The binder covers a largely beta-stranded face of an FeS cluster biogenesis domain-containing protein from Clostridium, where hydrophobic side chains lie among charged residues and loops.

Target sequence: MTREQLEELLNSFIGKKIVIKMNSDYCSCITCMQLKSIEFSEGVKKSRVSSSFIKYSNVSISDEKGRFVIEYEDVENIKYKDTDRSQFYEFQLIYRDGTKIQFYSEEVF

Starting minibinder, 83 residues: RKRLRFRFFFFFFYPFLGEDVSEEELERALRSLARFLGFSKNFLFESSEPEYFTQDFELKNGKRYRAHVEIEGDEIEIEIEEL

Computed backbone of the complex, before any changes:
């Protein structure tokens, strides 16, 4: 997904309480915050394990207590809340490795 | 408590685990979690100030843990507390 798509989406939640549920093949976690800060970081760094350069593209979202980092070029798919009402998240990011990140608003909780 | 240290994609594990969780399973879980803390193979950051926070997580077997995370420079140190 593009930076612009994600930036627009995240900005719509500024000042709101959100819940982020992460589920990978190995674990799950839940992060709660009142979204205050959205910081994008893009660039190129020299790999510490090879002689090549690594492109990175991430966004850090945070409040006073913590942060959550999204490597948005690793996101393969995005699913929005649909009308079948079986899903309570506002949107879901699906990473290439199958990891899923679900965003919930205060209105759902 | 168990302690994990990441440095340059190296992982030092100082476990005080119950016998029903392998070090390998916990290590994989923490590596998958660390990417969302800003620590991955494709993203390296250097903190100019020490950072400390906690993050709760759950393994696939249902066991729950609290990670006490300390980030300083290019190192992340994680201590695990079983809940």
């Amino acid at each position: 997904m593009t930076r612009e798509q994600l930036e627009e989406l995240l900005n719509s939640f500024i000042g709101k309480k959100i819940v982020i549920k992460m589920n990978s093949d190995y674990c799950s976690c839940i992060t709660c915050m009142q979204l205050k800060s959205i910081e994008f970081s893009e660039g190129v760094k020299k790999s510490r394990v090879s002689s090549s350069f690594i492109k990175y593209s991430n966004v850090s979202i945070s409040d006073e207590k913590g942060r959550f980092v999204i490597e948005y070029e690793d996101v393969e798919n995005i699913k929005y809340k649909d009308t079948d009402r079986s899903q309570f998240y506002e949107f879901q990011l699906i990473y290439r490795d199958g990891t899923k990140i679900q965003f919930y608003s205060e209105e759902v909780f | 408590r168990k302690r994990l240290r990441f440095r340059f994609f190296f992982f030092f594990f100082y476990p005080f685990l119950g016998e029903d969780v392998s070090e390998e399973e916990l290590e994989r879980a923490l590596r998958s979690l660390a990417r969302f803390l800003g620590f991955s193979k494709n993203f390296l950051f250097e903190s100019s100030e020490p950072e400390y926070f906690t993050q709760d997580f759950e393994l696939k077997n249902g066991k729950r843990y609290r990670a006490h995370v300390e980030i300083e420079g290019d190192e992340i140190e994680i201590e695990i507390e079983e809940l």

All structures here are predicted, and every binding outcome is computed from their interfaces rather than measured. Each candidate edits the current lead, initially the starting binder.

## Candidate 1

Glycine goes in place of binder loop residue Asn42, which grazes target Ile54, Lys55, Tyr56, Glu71 and Asp74. Does this make the association less stable?

No, predicted stability is about the same, and the edit is set aside. Gly42 only brushes target Ile54, while binder Arg35 loses its salt bridges to target Glu71 and Asp74. The asparagine appears dispensable.

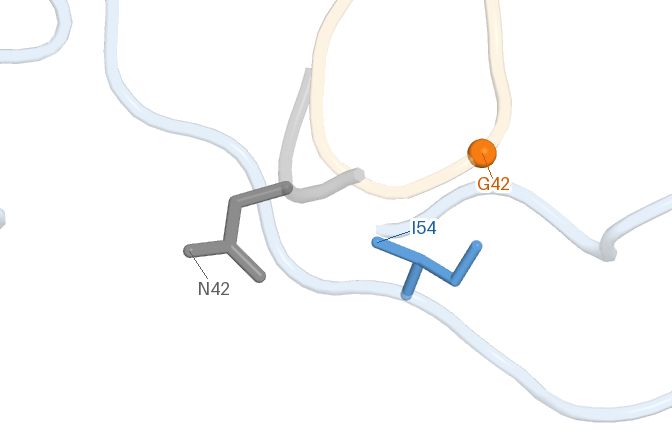
Glycine (orange) in place of Asn42 (gray) near target Ile54 (blue), with the old binder laid onto the new pose. Each close-up shows one of several predicted models, with close polar atoms joined by dashes; the text follows the consensus of the predictions, so the two can differ.

## Candidate 2

The binder takes valine in place of helical Ser32 and, in the loop, arginine in place of Ser40, glycine in place of Asn42 and glutamine in place of Glu46. The serines hydrogen-bond to target Ser24 and Glu71 respectively, and the glutamate pairs with target Arg48. Gain, loss or wash?

A predicted gain, and all four edits enter the current lead. Val32 rests against target Met22, Tyr26 and Cys27, while Arg40 forms salt bridges with target Glu71 and Asp74. Gly42 and Gln46 make little contact. Added packing and charge pairing plausibly help, though neither is tested alone.

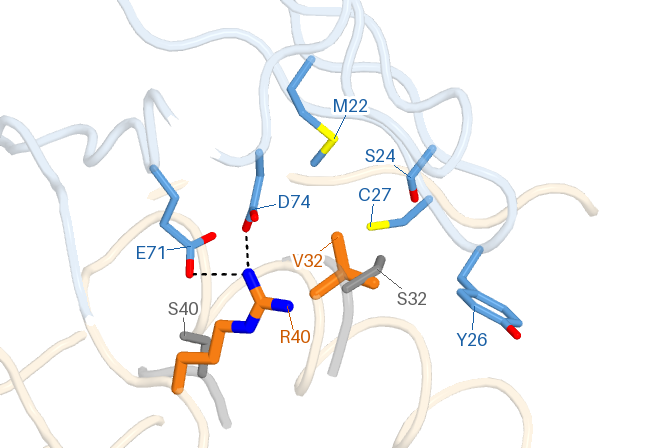
Valine in place of Ser32 and arginine in place of Ser40, with target Met22, Tyr26, Cys27, Glu71 and Asp74.

## Candidate 3

Binder loop residue Phe45 lies against target Tyr56. Is valine in its place affinity-enhancing, affinity-reducing or neutral?

Strongly affinity-reducing in the prediction, with no reliable bound arrangement. Valine probably lacks the reach and flat surface needed to meet the tyrosine.

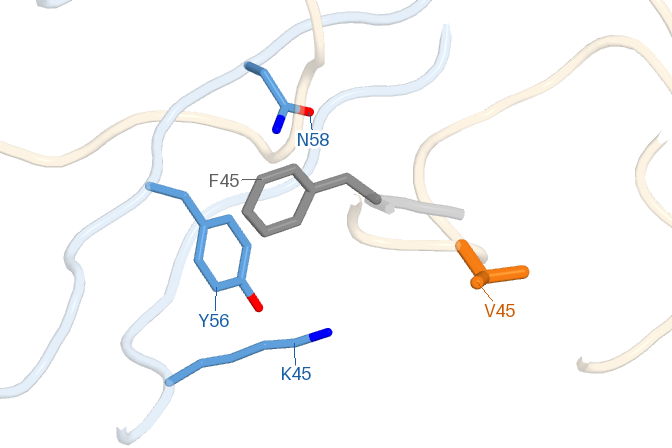
Valine in place of Phe45, overlaid on the earlier pose near target Lys45, Tyr56 and Asn58.

## Candidate 4

The binder receives asparagine in place of Phe36, tryptophan in place of Gly38, alanine in place of Lys41 and aspartate in place of Glu49. Helical Phe36 nestles among target Met22, Phe68, Tyr95, Thr99 and Ile101. In the loop, Lys41 meets target Ile54, while the other two only skim the surface. Would binding be weaker or stronger?

Much weaker, the prediction suggests, and the binder's placement becomes uncertain. Putting a polar amide in a hydrophobic pocket is a likely cause, although the other edits may contribute.

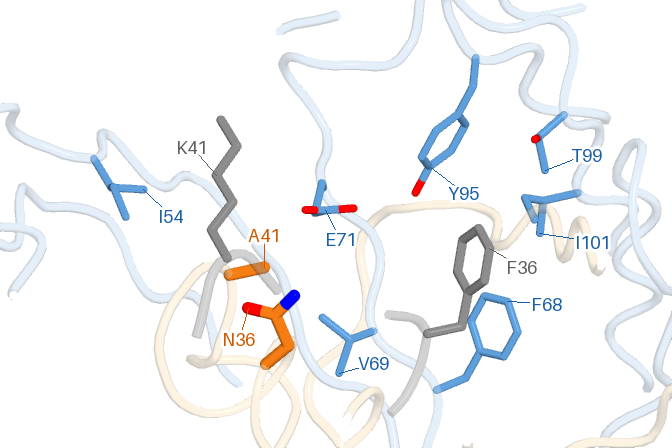
Asparagine in place of Phe36 and alanine in place of Lys41, overlaid on the earlier pose near target Ile54, Phe68, Tyr95 and Ile101.

## Candidate 5

Ala29 on the binder helix touches target Cys27. Does isoleucine in its place bring stronger binding?

No, predicted binding weakens sharply, and no convincing complex emerges. The helix may sit too close to this target loop to admit a branched side chain.

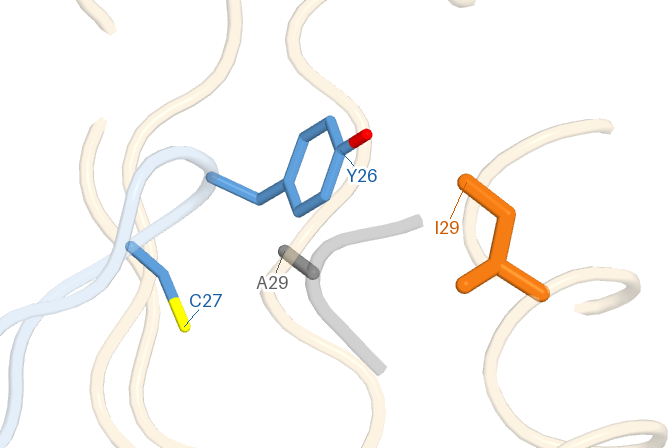
Isoleucine in place of Ala29, overlaid on the earlier pose beside target Tyr26 and Cys27.

## Candidate 6

This binder has arginine in place of Phe10, proline in place of Ala29, methionine in place of Arg35 and tyrosine in place of Phe36. Strand residue Phe10 contacts target Arg48. On the helix, Ala29 meets target Cys27, Arg35 pairs with target Glu71, Asp74 and Asp97, and Phe36 fills the hydrophobic pocket. Would binding suffer?

Yes, modelled binding suffers badly, leaving no dependable pose. Lost salt bridges or a proline-distorted helix could explain it, but the effects cannot be separated.

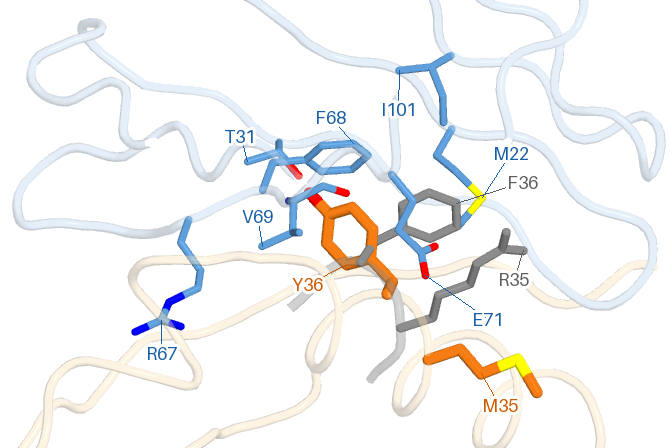
Tyrosine in place of Phe36 and methionine in place of Arg35, overlaid on the earlier pose near target Met22, Phe68, Glu71 and Ile101.

## Candidate 7

Binder Val32 contacts target Met22, Tyr26 and Cys27, and binder Arg40 pairs with target Glu71 and Asp74. Does isoleucine in place of Val32, with phenylalanine in place of Arg40, destabilize the association?

Yes, it is predicted to be far less stable, with no trustworthy geometry. Phenylalanine cannot balance the two acids, which may be the trouble, though isoleucine could also fit poorly.

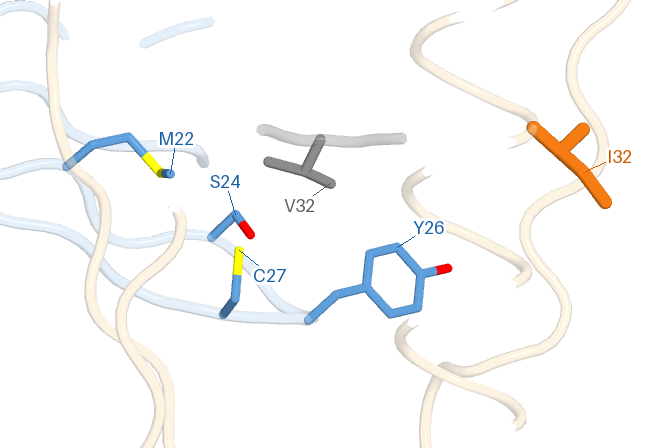
Isoleucine in place of Val32, overlaid on the earlier pose near target Met22, Ser24, Tyr26 and Cys27.

## Candidate 8

Tyrosine goes in place of Val32, the binder helix residue resting on target Met22, Tyr26 and Cys27. Is that a gain, a loss or a wash?

A computed gain, making this the current lead. Tyr32 lies against target Ser24, Tyr26 and Thr99 and hydrogen-bonds to target Asp97 and Thr99. Binder Leu33 also gains contact with target Cys29, although binder Arg35 and Phe36 give up some packing. The ring seems to preserve packing while carrying a hydroxyl to polar partners beyond valine's reach.

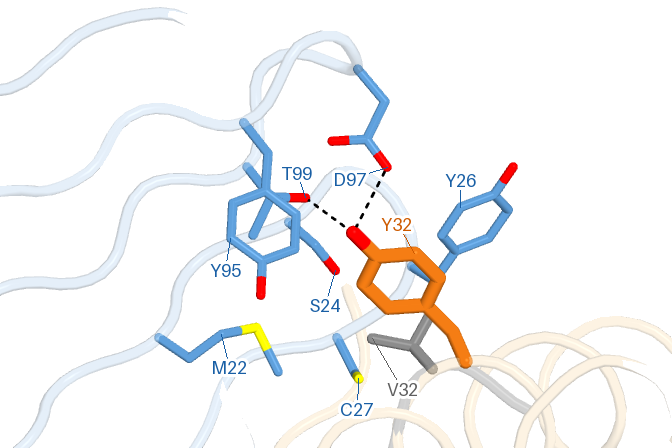
Tyrosine in place of Val32, with target Ser24, Tyr26, Asp97 and Thr99.

## Candidate 9

The binder takes lysine in place of Ala29, tyrosine in place of Lys41, tyrosine in place of Ser48 and arginine in place of Glu58. The old residues respectively touch target Cys27, touch target Ile54, hydrogen-bond to target Glu39 and pair backbones with target Ser28. Does this enhance affinity, reduce it or leave it alone?

It greatly reduces predicted affinity, and the new contacts cannot be assigned. Crowding at binder position 29 would agree with the isoleucine result, but is not isolated here.

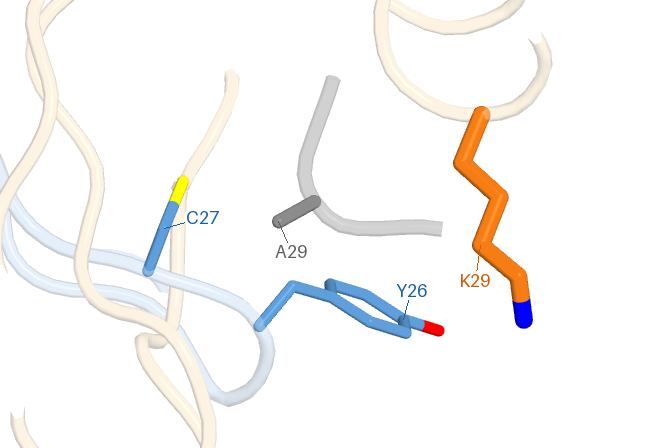
Lysine in place of Ala29, overlaid on the earlier pose beside target Tyr26 and Cys27.

## Candidate 10

Binder Leu4, in a loop, has no lasting target contact, whereas binder Phe36 sits among target Met22, Phe68, Tyr95 and Ile101. With alanine in place of Leu4 and serine in place of Phe36, would binding be weaker or stronger?

Far weaker binding is expected, with no settled pose. Emptying the pocket is the likelier cause, though the leucine might matter to the binder's fold.

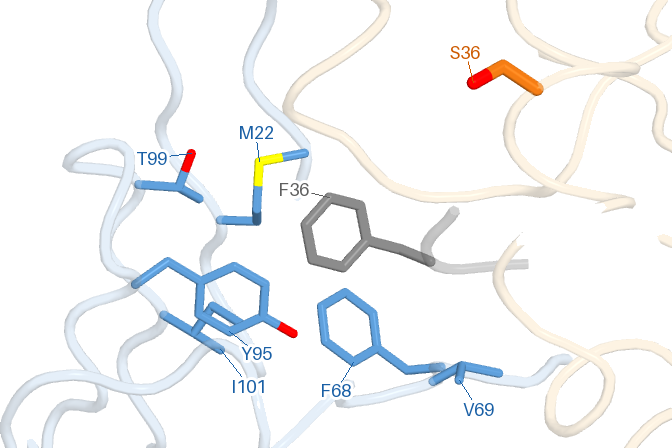
Serine in place of Phe36, overlaid on the earlier pose among target Met22, Phe68, Tyr95 and Ile101.

## Candidate 11

In the binder loop, Phe45 now contacts target Tyr56, Asn58 and Val69, and Pro50 contacts target Glu64 and Gly66. Does tyrosine in place of Phe45, with glutamine in place of Pro50, strengthen binding?

Yes, predicted binding is stronger, and both edits join the current lead. Tyr45 stays against target Tyr56 and Asn58 and adds a hydrogen bond to target Glu71. Gln50 has no consistent partner, but binder Glu51 gains a salt bridge to target Arg67. The new hydroxyl, a loop freed from proline, or both may be responsible.

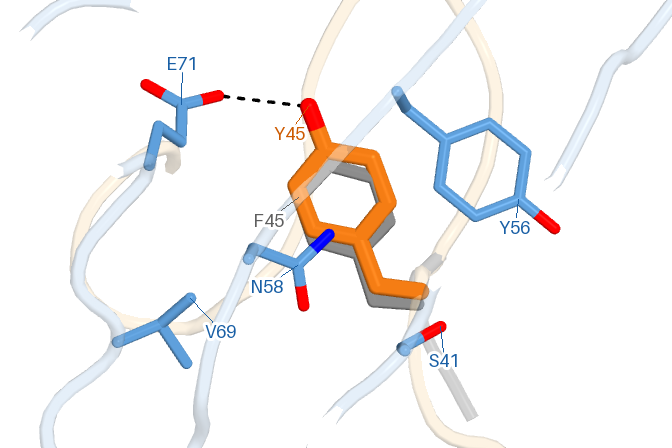
Tyrosine in place of Phe45, with target Tyr56, Asn58, Val69 and Glu71.

## Candidate 12

On the binder's third strand, Phe53 covers target Gly66 and Arg67, and Leu59 brushes target Tyr26. Would binding suffer with leucine in place of Phe53 and glycine in place of Leu59?

Yes, severely, according to a prediction that cannot place the binder reliably. Leucine may cover the surface less well than a flat ring, and glycine may loosen the strand.

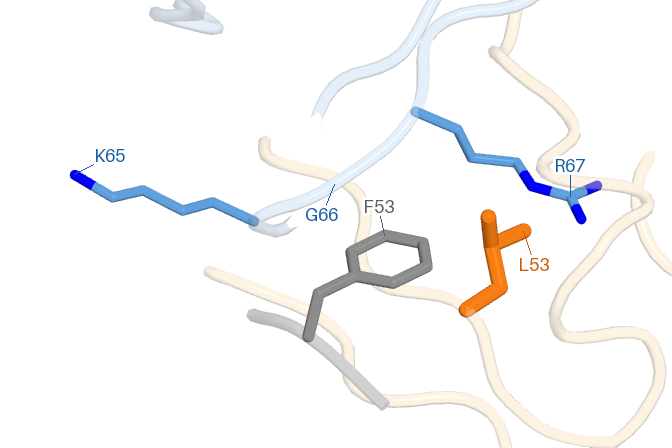
Leucine in place of Phe53, overlaid on the earlier pose near target Lys65, Gly66 and Arg67.

## Candidate 13

Binder strand residue Glu58 shares a backbone hydrogen bond with target Ser28. Does glutamine in its place make the complex less stable?

No, computed stability is about the same, and the current lead stays. The bond persists, presumably because it does not depend on side-chain charge.

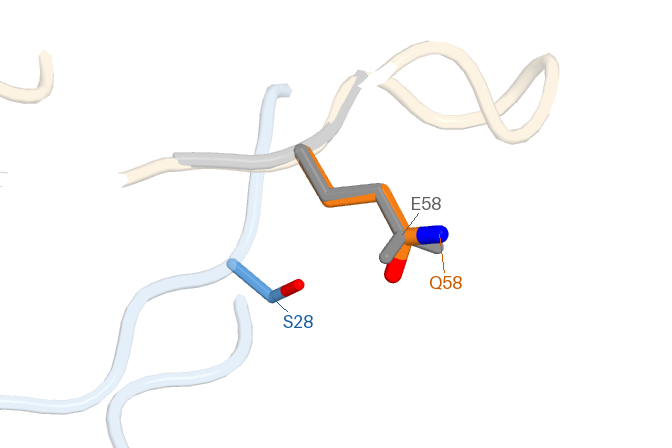
Glutamine in place of Glu58, beside target Ser28.

## Candidate 14

Glutamine goes in place of Arg28, a binder helix residue lying against target Tyr26. Gain, loss or wash?

A large predicted loss, without a credible bound structure. Arginine's long, flat-ended, positive side chain may suit the aromatic ring in a way glutamine cannot.

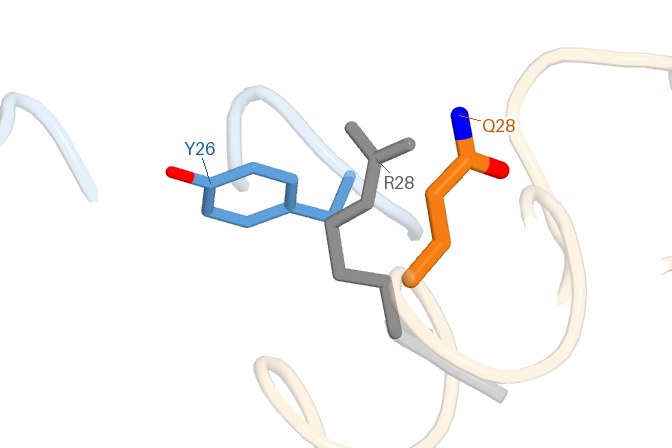
Glutamine in place of Arg28, with target Tyr26.

## Candidate 15

Binder loop residue Leu44 only grazes target Arg67. Is phenylalanine in its place affinity-enhancing, affinity-reducing or neutral?

Strongly affinity-reducing, as modelled. Phe44 finds no steady partner, the binder shifts, and its Phe53 leaves target Gly66 and Arg67. The damage seems indirect, perhaps because the larger ring rearranges the loop.

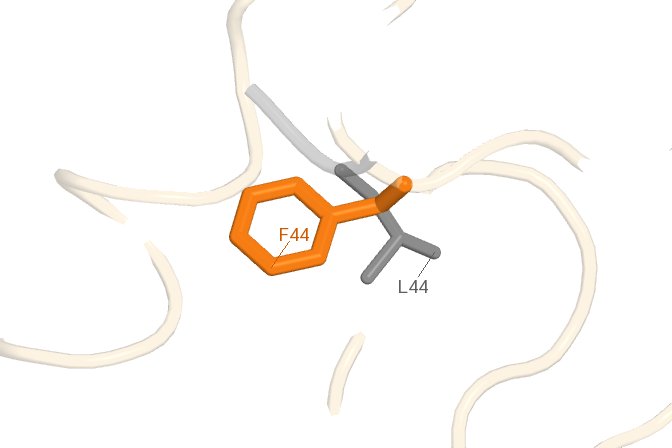
Phenylalanine in place of Leu44, with the old binder laid onto the new pose and no target residue close enough to draw.

## Candidate 16

The binder receives lysine in place of Tyr32, arginine in place of Leu33, tyrosine in place of Phe36 and leucine in place of Phe57. Tyr32 hydrogen-bonds to target Asp97 and Thr99, Leu33 meets target Cys29, Phe36 occupies the pocket, and Phe57 skims target Cys27 through Cys29. Weaker or stronger?

Much weaker by prediction, with the pose unresolved. Adding charges and a hydroxyl to the helix's packing face probably disrupts it, though no single edit can be blamed.

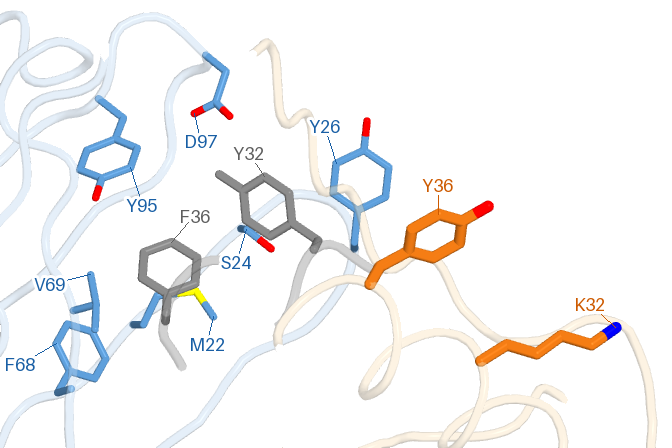
Tyrosine in place of Phe36 and lysine in place of Tyr32, overlaid on the earlier pose near target Met22, Tyr26, Phe68 and Asp97.

## Candidate 17

This binder has lysine in place of Arg28, tryptophan in place of Phe36, phenylalanine in place of Lys41 and tyrosine in place of Phe43. On the target, the old residues respectively contact Tyr26, the hydrophobic pocket, Ile54, and Lys45 with Tyr56. Does stronger binding result?

No, computed binding falls steeply, and no reliable complex appears. Tryptophan may overfill the pocket, and losing Arg28 was costly before, but the cause remains uncertain.

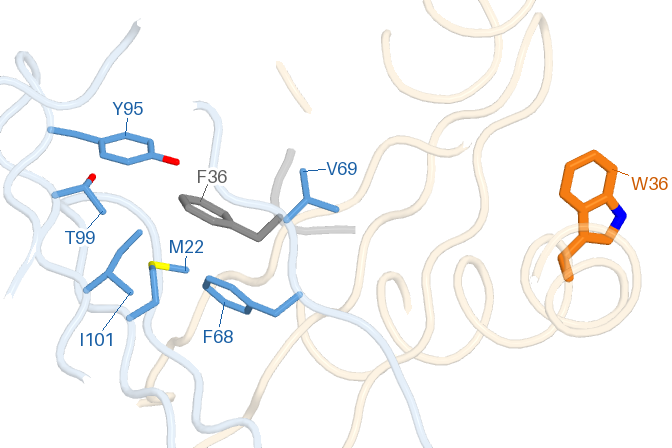
Tryptophan in place of Phe36, overlaid on the earlier pose among target Met22, Phe68, Tyr95 and Ile101.

## Candidate 18

Binder helix residue Leu37 hydrogen-bonds through its backbone to target Arg67. With phenylalanine in its place, would binding suffer?

Yes, predicted binding suffers greatly. Phe37 keeps the bond and adds packing against target Cys29, Thr31 and Phe68. However, binder Arg40 loses its salt bridge to target Asp74, and binder Lys41 leaves target Ile54. The ring may win its contacts by displacing the following loop.

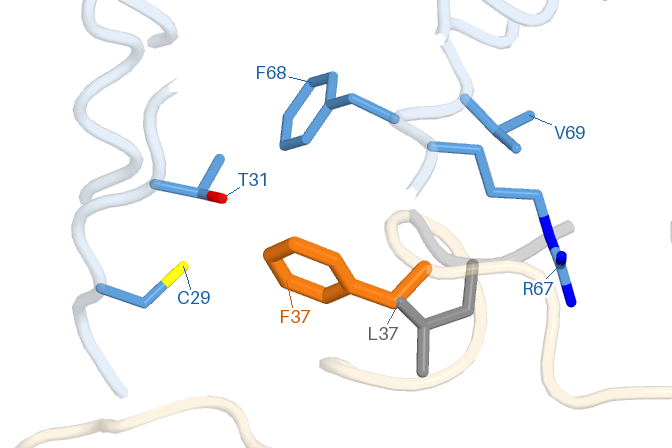
Phenylalanine in place of Leu37, with target Cys29, Thr31, Arg67 and Phe68.

## Candidate 19

In the binder's strands, Phe11 has no persistent target contact and Glu58 pairs backbones with target Ser28. Does tyrosine in place of Phe11, with glutamine in place of Glu58, destabilize the association?

No, predicted stability holds roughly level, and neither edit is kept. Tyr11 still has no steady partner and Gln58 retains the backbone bond, so the target probably encounters little change.

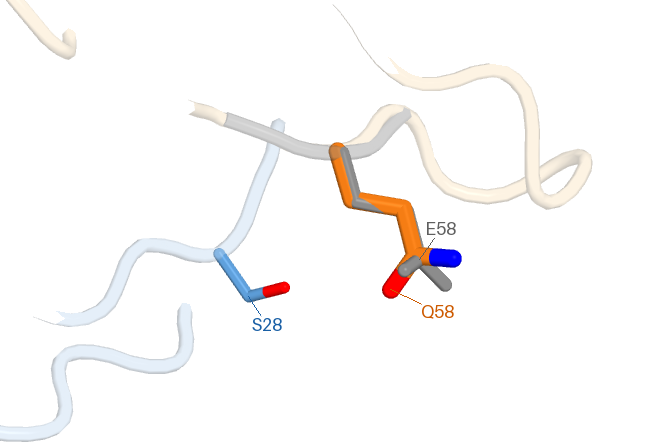
Glutamine in place of Glu58, next to target Ser28.

## What the target wants

The best design is candidate 11, predicted to bind far better than the start, with a confidently modelled interface. It carries Tyr32, Arg40, Gly42, Tyr45, Gln46 and Gln50.

Final sequence: RKRLRFRFFFFFFYPFLGEDVSEEELERALRYLARFLGFRKGFLYQSSEQEYFTQDFELKNGKRYRAHVEIEGDEIEIEIEEL

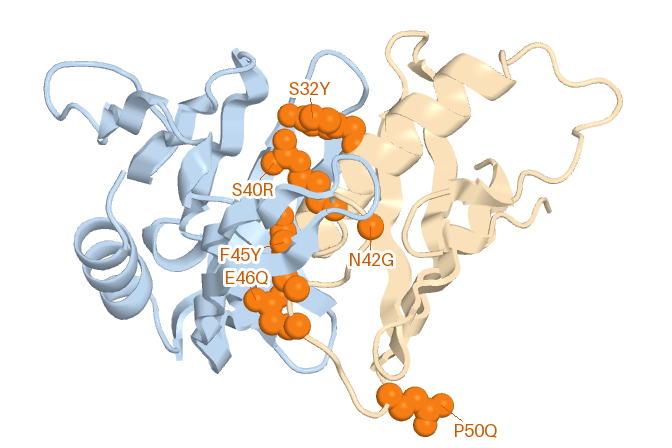
The final complex, with the target pale blue, the binder pale orange and side chains that differ from the start as orange spheres.

The predictions favor a binder helix with phenylalanine at position 36, seated among target Met22, Phe68, Tyr95 and Ile101. Every candidate replacing it fares much worse, though each carries other edits too. Along that helix, they favor arginine at 28 against target Tyr26, a small alanine at 29, and tyrosine at 32 reaching target Asp97 and Thr99.

The target's acidic patch of Glu71, Asp74 and Asp97 is matched by binder arginines at 35 and 40. The favored design also keeps an aromatic ring at binder position 45 against target Tyr56, with tyrosine adding a bond to target Glu71, and phenylalanine at 53 over target Gly66 and Arg67. Binder position 58 acts through its backbone and accepts glutamate or glutamine.

The predictions argue against shrinking the binder's contacting rings, putting charge at its positions 32 and 33, or adding bulk at 29, 37 or 44, even where a larger side chain makes new contacts.